# Designing a minibinder against HPA2

A helical proline sits at one side of the binding site on HPA2, a histone acetyltransferase from Bacillota, amid a mix of nonpolar, amide and charged side chains. The starting design, a 91-residue minibinder, meets this mostly helical surface with several strands and loops.

Target sequence: MNYQIIKISEQPNWILKAALWFSKKWKIKKEEYQKSMLDSVNSPIPEWYILLDSNQTILAGAGVIENDFHPYHEFCPNLCALYVQKKYRNQKLATHLIQFIIKDMQQKGIKQLFLLTNHTSFYEKLNWKYITTIEDNEKQSMRVYQYILN

Starting binder: MSLNKKNVIETIKVEVEVEGLKAGEIHILKRNKKWLILLVELVDDEGKKYTLVFVKNMKSGEWQSLGLDELKGRDKKKIVKTIIKAFEKNQ

Predicted structure:
């Protein structure tokens, strides 16, 4: 099975389709994704990633942003918006996408990443370290994980 | 306007009036061998602002436009054509 991961900063022709796809998966207007994706063209962060099949269909996506809606500036930057199409969730697409993002952030000189999640074991199996549990800006209890980049 | 000045590499002065919208500037966000990205803020007679973004594939010459959905009730093709012509006139 052949997959291709696209960095939106390198393929800005994908901004319209990617922003719509993320908007449909999350309760955020597509214009907010478009703005963040435009910011990626001249900055190491934000950055946005989509995973495509051979037919140019988006199967998964994620982003790295400065802050994923929480009040704790020490837990930044954030890997966020990770979504894999339900049909493909047993094919390690999330793992491949996270590994690609880690490599890209290392190449950009980013020293660490954080993420907020309700999941407990998945990220630990990928060598992310549990740090604490916090309330985000929407009063939801979220676990914070860290990945140190070398 | 959703404009981050750190992203702007050049600003072109223009005089665009089309479909009740005005713009005085076109901002270049990216220009290389593959991609040209423009940002334009249009203002209507009531002061409401609309942001359009244009992405050109420099190899094919094809343009894509973002932000057109908020221009409902206007001739979107005429607006896009007018802005692209204004940009190209200043190149």
């Amino acid at each position: 099975m052949n997959y291709q991961i696209i960095k939106i900063s390198e393929q800005p022709n994908w901004i319209l389709k990617a922003a719509l796809w993320f908007s449909k998966k999350w309760k955020i207007k597509k214009e907010e994704y478009q703005k963040s994706m435009l910011d990626s063209v001249n900055s190491p962060i934000p950055e946005w990633y989509i995973l495509l099949d051979s037919n140019q269909t988006i199967l998964a996506g994620a982003g790295v942003i400065e802050n994923d809606f929480h009040p704790y500036h020490e837990f930044c930057p954030n890997l966020c918006a990770l979504y894999v199409q339900k049909k493909y969730r047993n094919q390690k697409l999330a793992t491949h996408l996270i590994q690609f993002i880690i490599k890209d952030m290392q190449q950009k000189g980013i020293k660490q990443l954080f993420l907020l999640t309700n999941h407990t074991s998945f990220y630990e199996k990928l060598n992310w370290k549990y740090i604490t549990t916090i309330e985000d800006n929407e009063k939801q209890s979220m676990r914070v994980y860290q990945y140190i980049l070398n | 306007m959703s404009l981050n000045k750190k992203n702007v590499i050049e600003t072109i002065k223009v005089e665009v009036e089309v479909e009740g919208l005005k713009a005085g500037e076109i901002h270049i966000l990216k220009r290389n061998k593959k991609w040209l990205i423009l940002l334009v803020e249009l203002v209507d007679d009531e002061g409401k602002k609309y942001t359009l973004v244009f992405v050109k594939n420099m190899k094919s010459g094809e343009w894509q436009s973002l932000g057109l959905d908020e221009l409902k009730g206007r001739d979107k093709k005429k607006i896009v054509k007018t802005i692209i012509k204004a940009f190209e006139k200043n190149q």

All structures and binding changes here are a computational model's predictions, not laboratory observations. Each variant is built on the best design so far, called the reference, and compared with it. Substitutions carry forward only when a variant becomes the reference.

## 1. L66G

Q: What does L66G do on the binder's seventh strand?

A: Predicted affinity falls. Leucine rests against target I15 and L16, whereas glycine has no side chain and only grazes target N13. The binder shifts, gaining contacts with target L38 and V41 but losing hydrogen bonds to E10, V41 and N42. The leucine probably helps hold it in position.

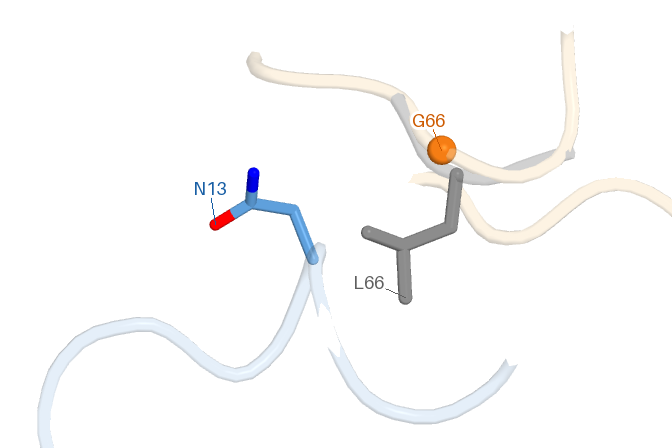
L66G near target N13, with the old binder overlaid on the new pose; close-ups show the old side chain in gray, the new in orange and target residues in blue. Each close-up shows one of several predicted models, with close polar atoms joined by dashes; a bond that most other predictions lack is treated as absent in the text.

## 2. M1L

Q: How does M1L fare at the binder's N-terminus?

A: It scores above the starting design and becomes the reference. Methionine has no lasting contact, while leucine settles against target Q34. Its branched, less flexible side chain may sit more readily along the glutamine's methylene groups.

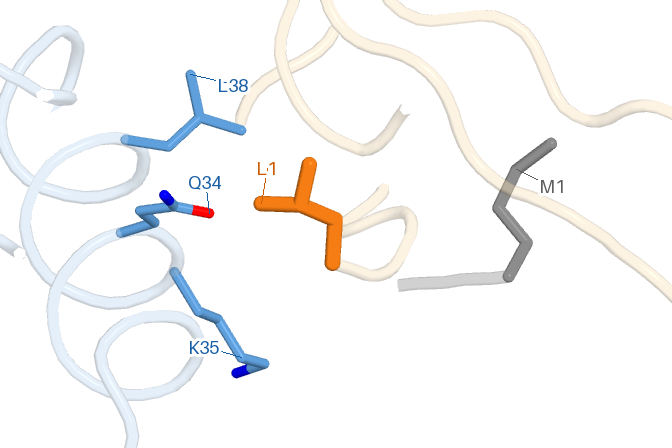
M1L beside target Q34, K35 and L38, with the old binder overlaid on the new pose.

## 3. W35N

Q: What follows from W35N on the binder's fifth strand?

A: Predicted affinity falls sharply. Tryptophan covers target P12 and N13 and hydrogen-bonds to the E10 backbone. With asparagine, the binder cannot be placed reliably. A small amide can donate a hydrogen bond, but probably cannot replace a broad aromatic face against proline.

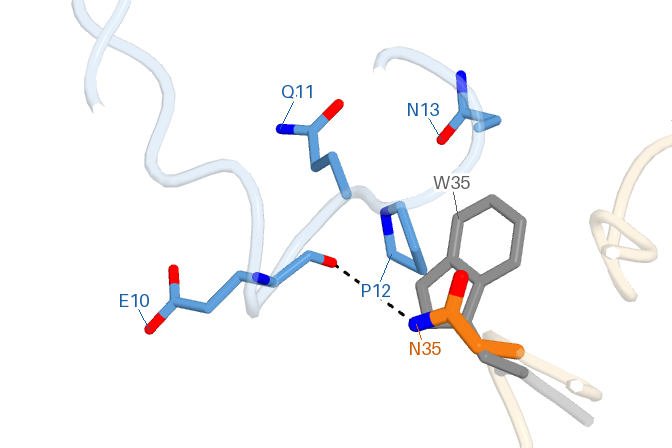
W35N with target E10, Q11, P12 and N13.

## 4. L1F

Q: How does L1F, an aromatic ring at the binder's tip, compare?

A: It scores below the reference. Phenylalanine keeps leucine's contact with target Q34 and also reaches K35 and L38. However, binder N7 loses its hydrogen bonds to target D39 and N42 and simply leans on N42. The wider contact may not repay that rearrangement.

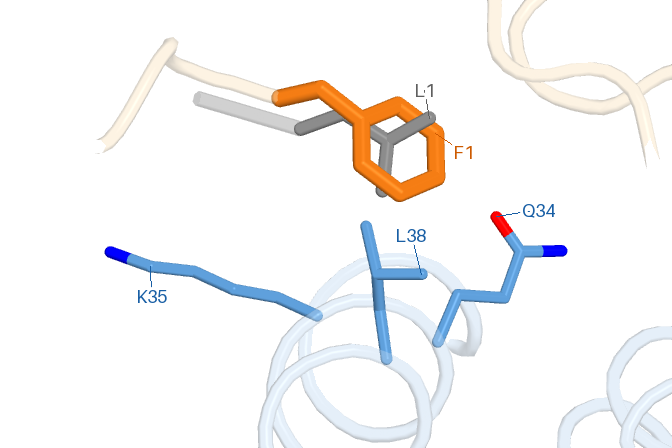
L1F with target Q34, K35 and L38.

## 5. N7L + G24D + L29V

Q: What happens when the binder takes N7L + G24D + L29V together?

A: The variant scores far below the reference. Loop residue 7 trades hydrogen bonds to target D39 and N42 for simple contact with N42. On strand 4, the shorter V29 keeps its backbone bond to target N42 but loses L38. Loop position 24 stays off the interface, and binder K30 gains contact with target V41. No single substitution can be blamed.

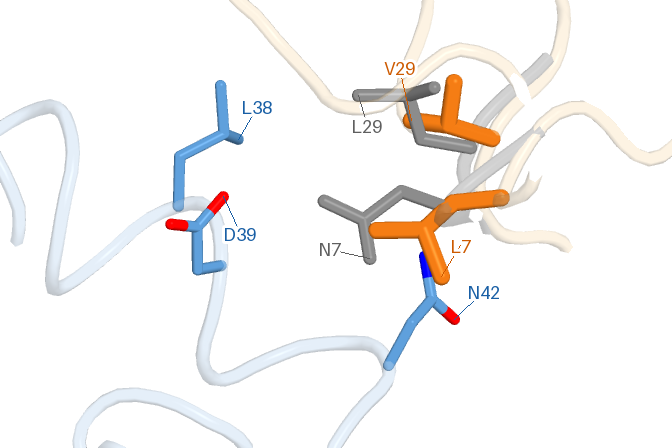
N7L + L29V with target L38, D39 and N42.

## 6. N7T

Q: What does N7T alone do in the binder's N-terminal loop?

A: Predicted affinity falls steeply. Threonine is polar too, but it only brushes target N42 and lacks asparagine's hydrogen bonds to D39 and N42. Binder L1 moves from target Q34 to K35, suggesting that the short, branched side chain changes how the loop sits.

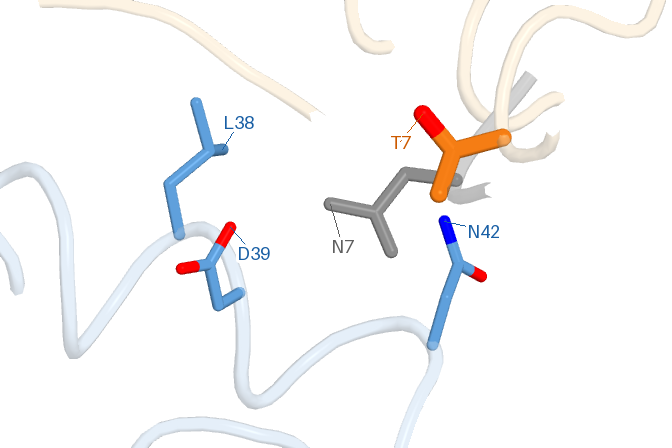
N7T with target L38, D39 and N42.

## 7. L66Y

Q: How does the binder respond to L66Y?

A: It scores far below the reference. Leucine lies against target I15 and L16, but the tyrosine variant has no dependable predicted arrangement. A rigid ring with a polar tip may fit this aliphatic patch poorly.

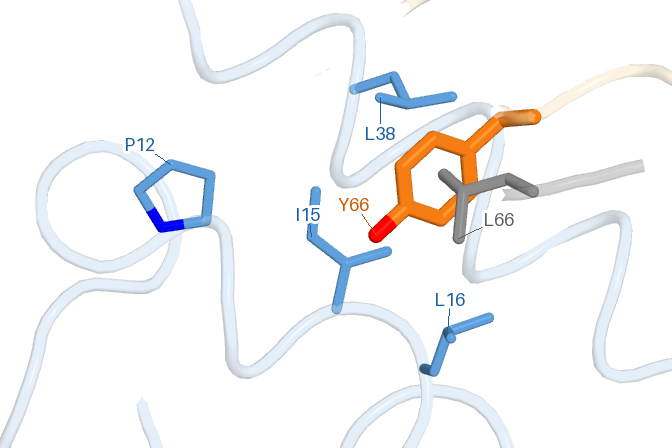
L66Y with target P12, I15, L16 and L38.

## 8. D69E

Q: What comes of D69E, which lengthens an acidic side chain in a binder loop?

A: Predicted affinity falls. Aspartate forms a salt bridge with target K30 while lying near the negatively charged target E31. Glutamate loses the bridge but stays near E31, so it probably keeps the repulsion without the attraction. Binder N7 also loses its backbone bond to target N42.

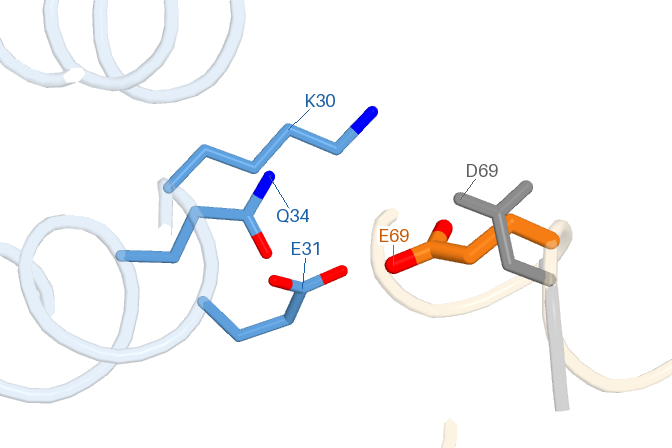
D69E with target K30, E31 and Q34.

## 9. N4T

Q: Where does N4T, in the binder's N-terminal loop, rank?

A: It scores far below the reference. Asparagine's faint contact with target D39 disappears, as does binder N7's backbone bond to target N42. These modest changes do not explain so large a drop.

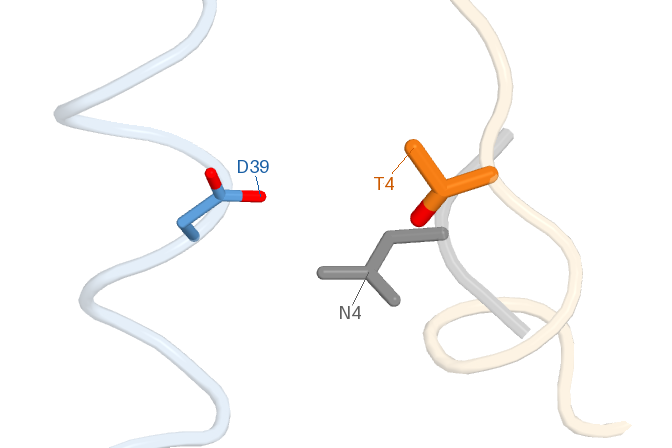
N4T with target D39.

## 10. N7L + L29V + S65V

Q: What is the effect of N7L + L29V + S65V on the binder?

A: Predicted affinity falls. L7 merely skims target L38, D39 and N42, without asparagine's hydrogen bonds, and V29 again loses target L38. Position 65 grazes target L16 as either serine or valine. Binder D69 no longer lies near target E31, which might make the loss milder than in variant 5, but the substitutions' effects cannot be separated.

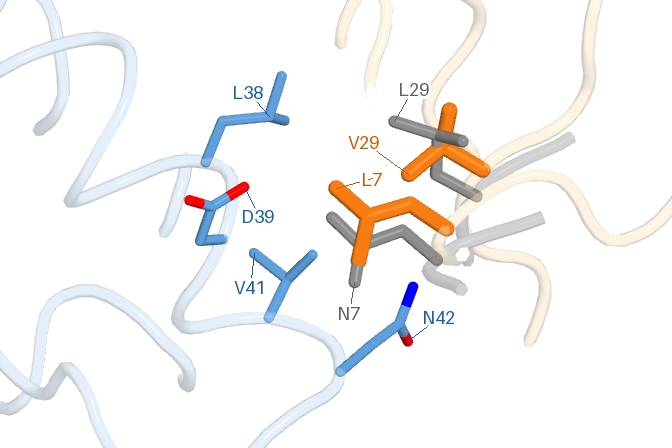
N7L + L29V with target L38, D39, V41 and N42.

## 11. S2K + I9Q + V55I

Q: What is the effect of S2K + I9Q + V55I on the binder?

A: Predicted affinity rises, and all three enter the reference. On strand 1, Q9 hydrogen-bonds to target N42, where isoleucine has no stable contact. On strand 6, I55 keeps valine's contact with target P12 using a larger nonpolar side chain. K2 loses serine's light touch on target K35. Amide pairing and fuller coverage of the proline are both plausible contributors, though neither is tested alone.

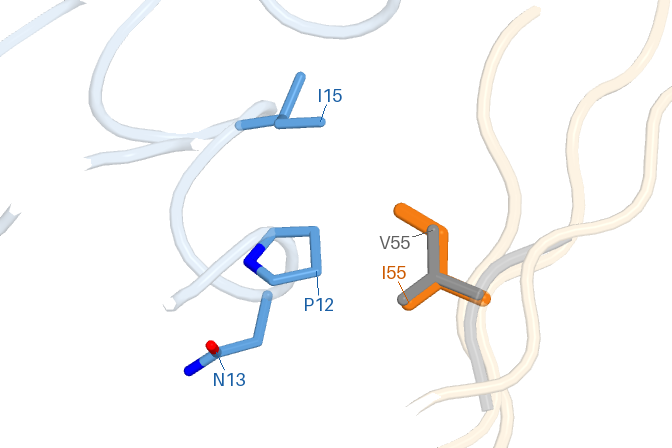
V55I with target P12, N13 and I15.

## 12. Q64N

Q: How does Q64N fare on the binder's seventh strand?

A: It scores below the reference. Glutamine lies against target N13 and hydrogen-bonds to its backbone, while asparagine hardly reaches that residue. The amide is the same, so the missing methylene probably leaves it too far away.

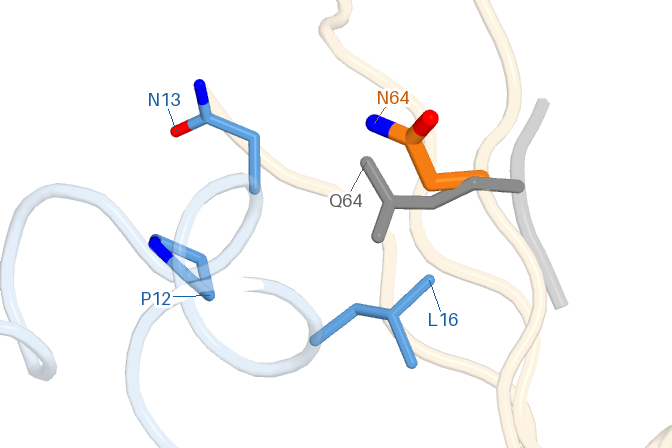
Q64N with target P12, N13 and L16.

## 13. Q9I + I55L + L66K

Q: How does a binder carrying Q9I + I55L + L66K compare?

A: Predicted affinity falls sharply, and the binder's placement becomes uncertain. The substitutions remove the amide bonded to target N42, reshape the side chain over P12 and put a charge where leucine meets I15 and L16. Burying lysine there is likely costly, but any of the three could contribute.

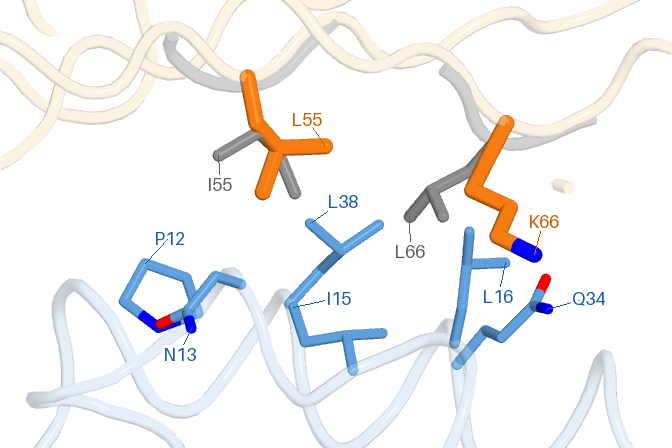
I55L + L66K overlaid on the earlier design's pose, with target P12, I15, L16 and L38 among the residues drawn.

## 14. S65E

Q: What does S65E, adding a charge to the binder's seventh strand, do?

A: Predicted affinity is about level, so the reference stays. Both residues only brush target L16. Side chains alternate sides along a strand, so position 65 probably points away from the surface its two neighbors contact.

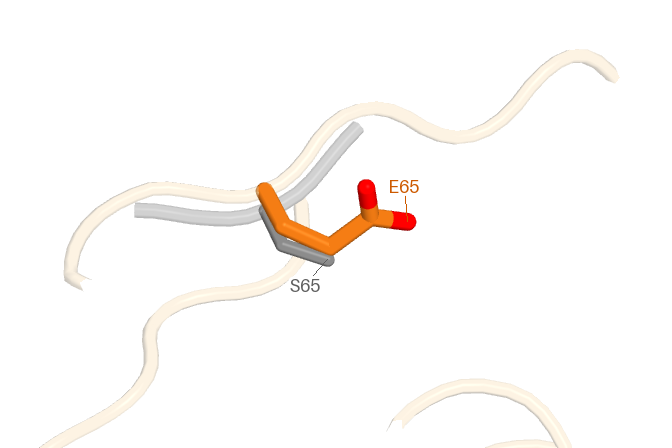
S65E, with no target residue near enough to draw.

## 15. V43T

Q: What follows from V43T on the binder's fifth strand?

A: The variant scores about even with the reference and is not kept. Threonine resembles valine in shape, with a hydroxyl replacing a methyl, and neither makes sustained contact with the target.

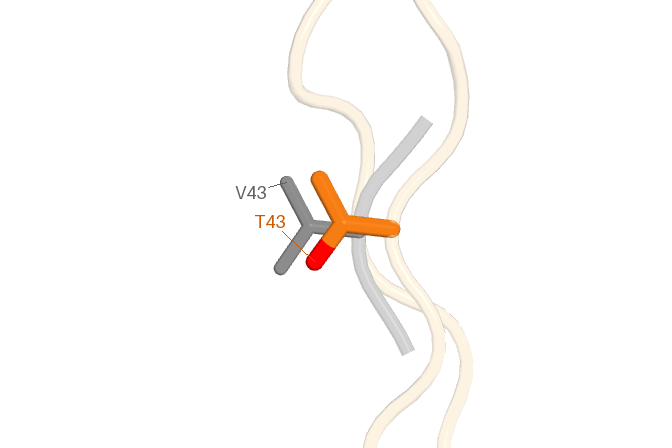
V43T, with no target residue within drawing range.

## 16. L3V

Q: Where does L3V, in the binder's N-terminal loop, rank?

A: It scores above the reference and replaces it. Valine lightly touches target L38, where leucine has no lasting contact. Binder K2 now rests on target K35 and binder N7 on target N42, while binder N4 and N7 lose their hydrogen bonds to target D39. The loop may sit better overall, but this mixed exchange does not clearly explain the gain.

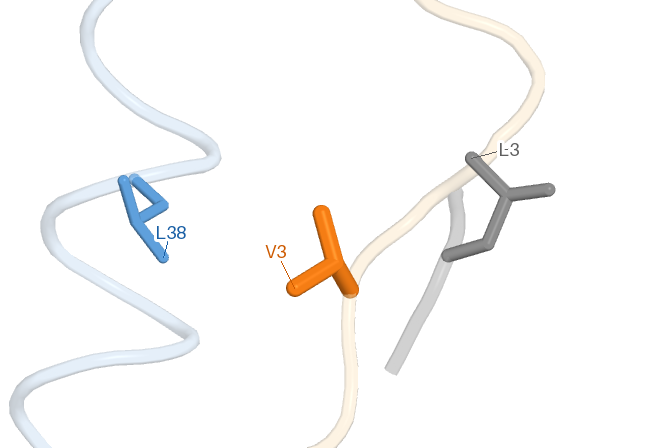
L3V with target L38.

## 17. V43T with V3 present

Q: What does V43T do now that the binder carries V3?

A: Predicted affinity is again essentially unchanged, and valine stays. Position 43 remains off the interface with either side chain, which probably accounts for its tolerance.

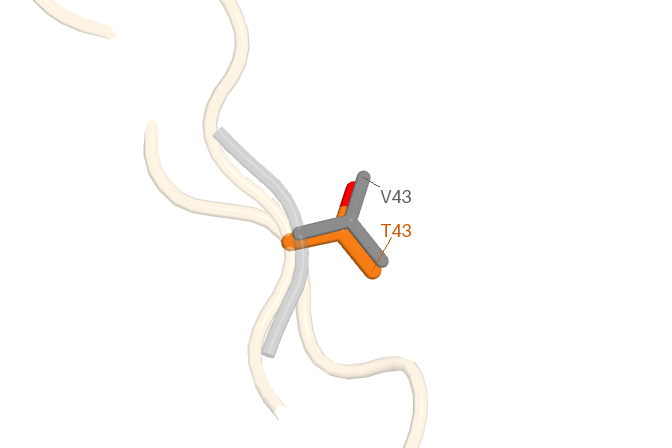
V43T, with no target residue close enough to appear.

## 18. N7R

Q: How does N7R, a long basic side chain in the binder's loop, fare?

A: It scores below the reference. Arginine keeps asparagine's contact with target N42 and adds a hydrogen bond to that residue's backbone, while binder K30 gains contact with target V41. These added contacts leave the decline unexplained.

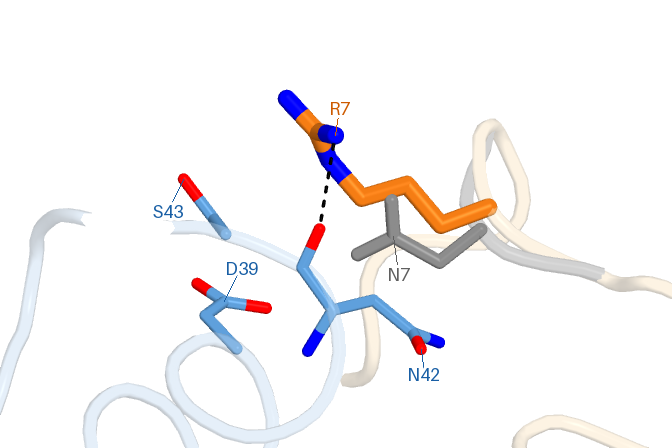
N7R with target D39, N42 and S43.

## The resulting design

The best design is variant 16, which carries M1L + S2K + L3V + I9Q + V55I. It scores far above the start, and its interface is predicted with confidence.

Final binder: LKVNKKNVQETIKVEVEVEGLKAGEIHILKRNKKWLILLVELVDDEGKKYTLVFIKNMKSGEWQSLGLDELKGRDKKKIVKTIIKAFEKNQ

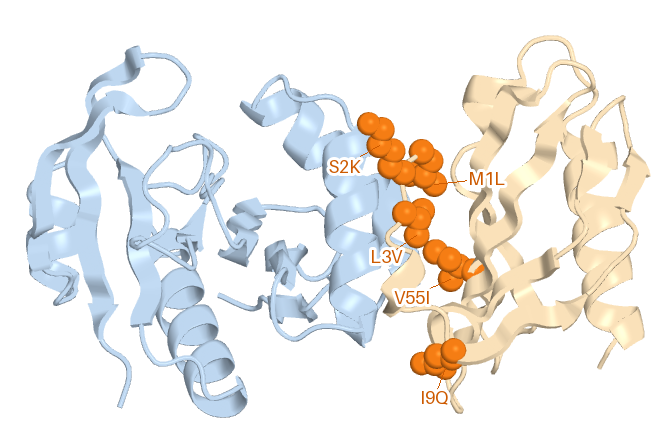
The final complex, with the target in pale blue, the binder in pale orange and side chains that differ from the start as orange spheres.

## What HPA2 wants from a binder

The predictions favor a nonpolar core, with binder W35, I37 and I55 around target P12, binder V53 on target L38, and binder L66 against target I15, L16 and L38. Position 35 appears to need a large aromatic face. Position 66 prefers a medium aliphatic side chain to glycine or tyrosine, and lysine is suspect there, although it is tried only in combination.

Around that core, the predictions favor polar groups of suitable length: glutamine at binder position 64 to reach the target N13 backbone, and aspartate at 69 to pair with target K30. Binder L29 and K30 add hydrogen bonds to target N42 and V41, respectively.

In the binder's N-terminal loop, the favored residues are leucine at 1, valine at 3 and asparagine at 4 and 7. Binder K2 and N7 carry this loop's final contacts, with target K35 and N42. The models disfavor phenylalanine at 1, threonine at 4 or 7, and arginine at 7, even where a substitution adds contacts. Binder positions 43 and 65 tolerate the substitutions tried, with no predicted gain.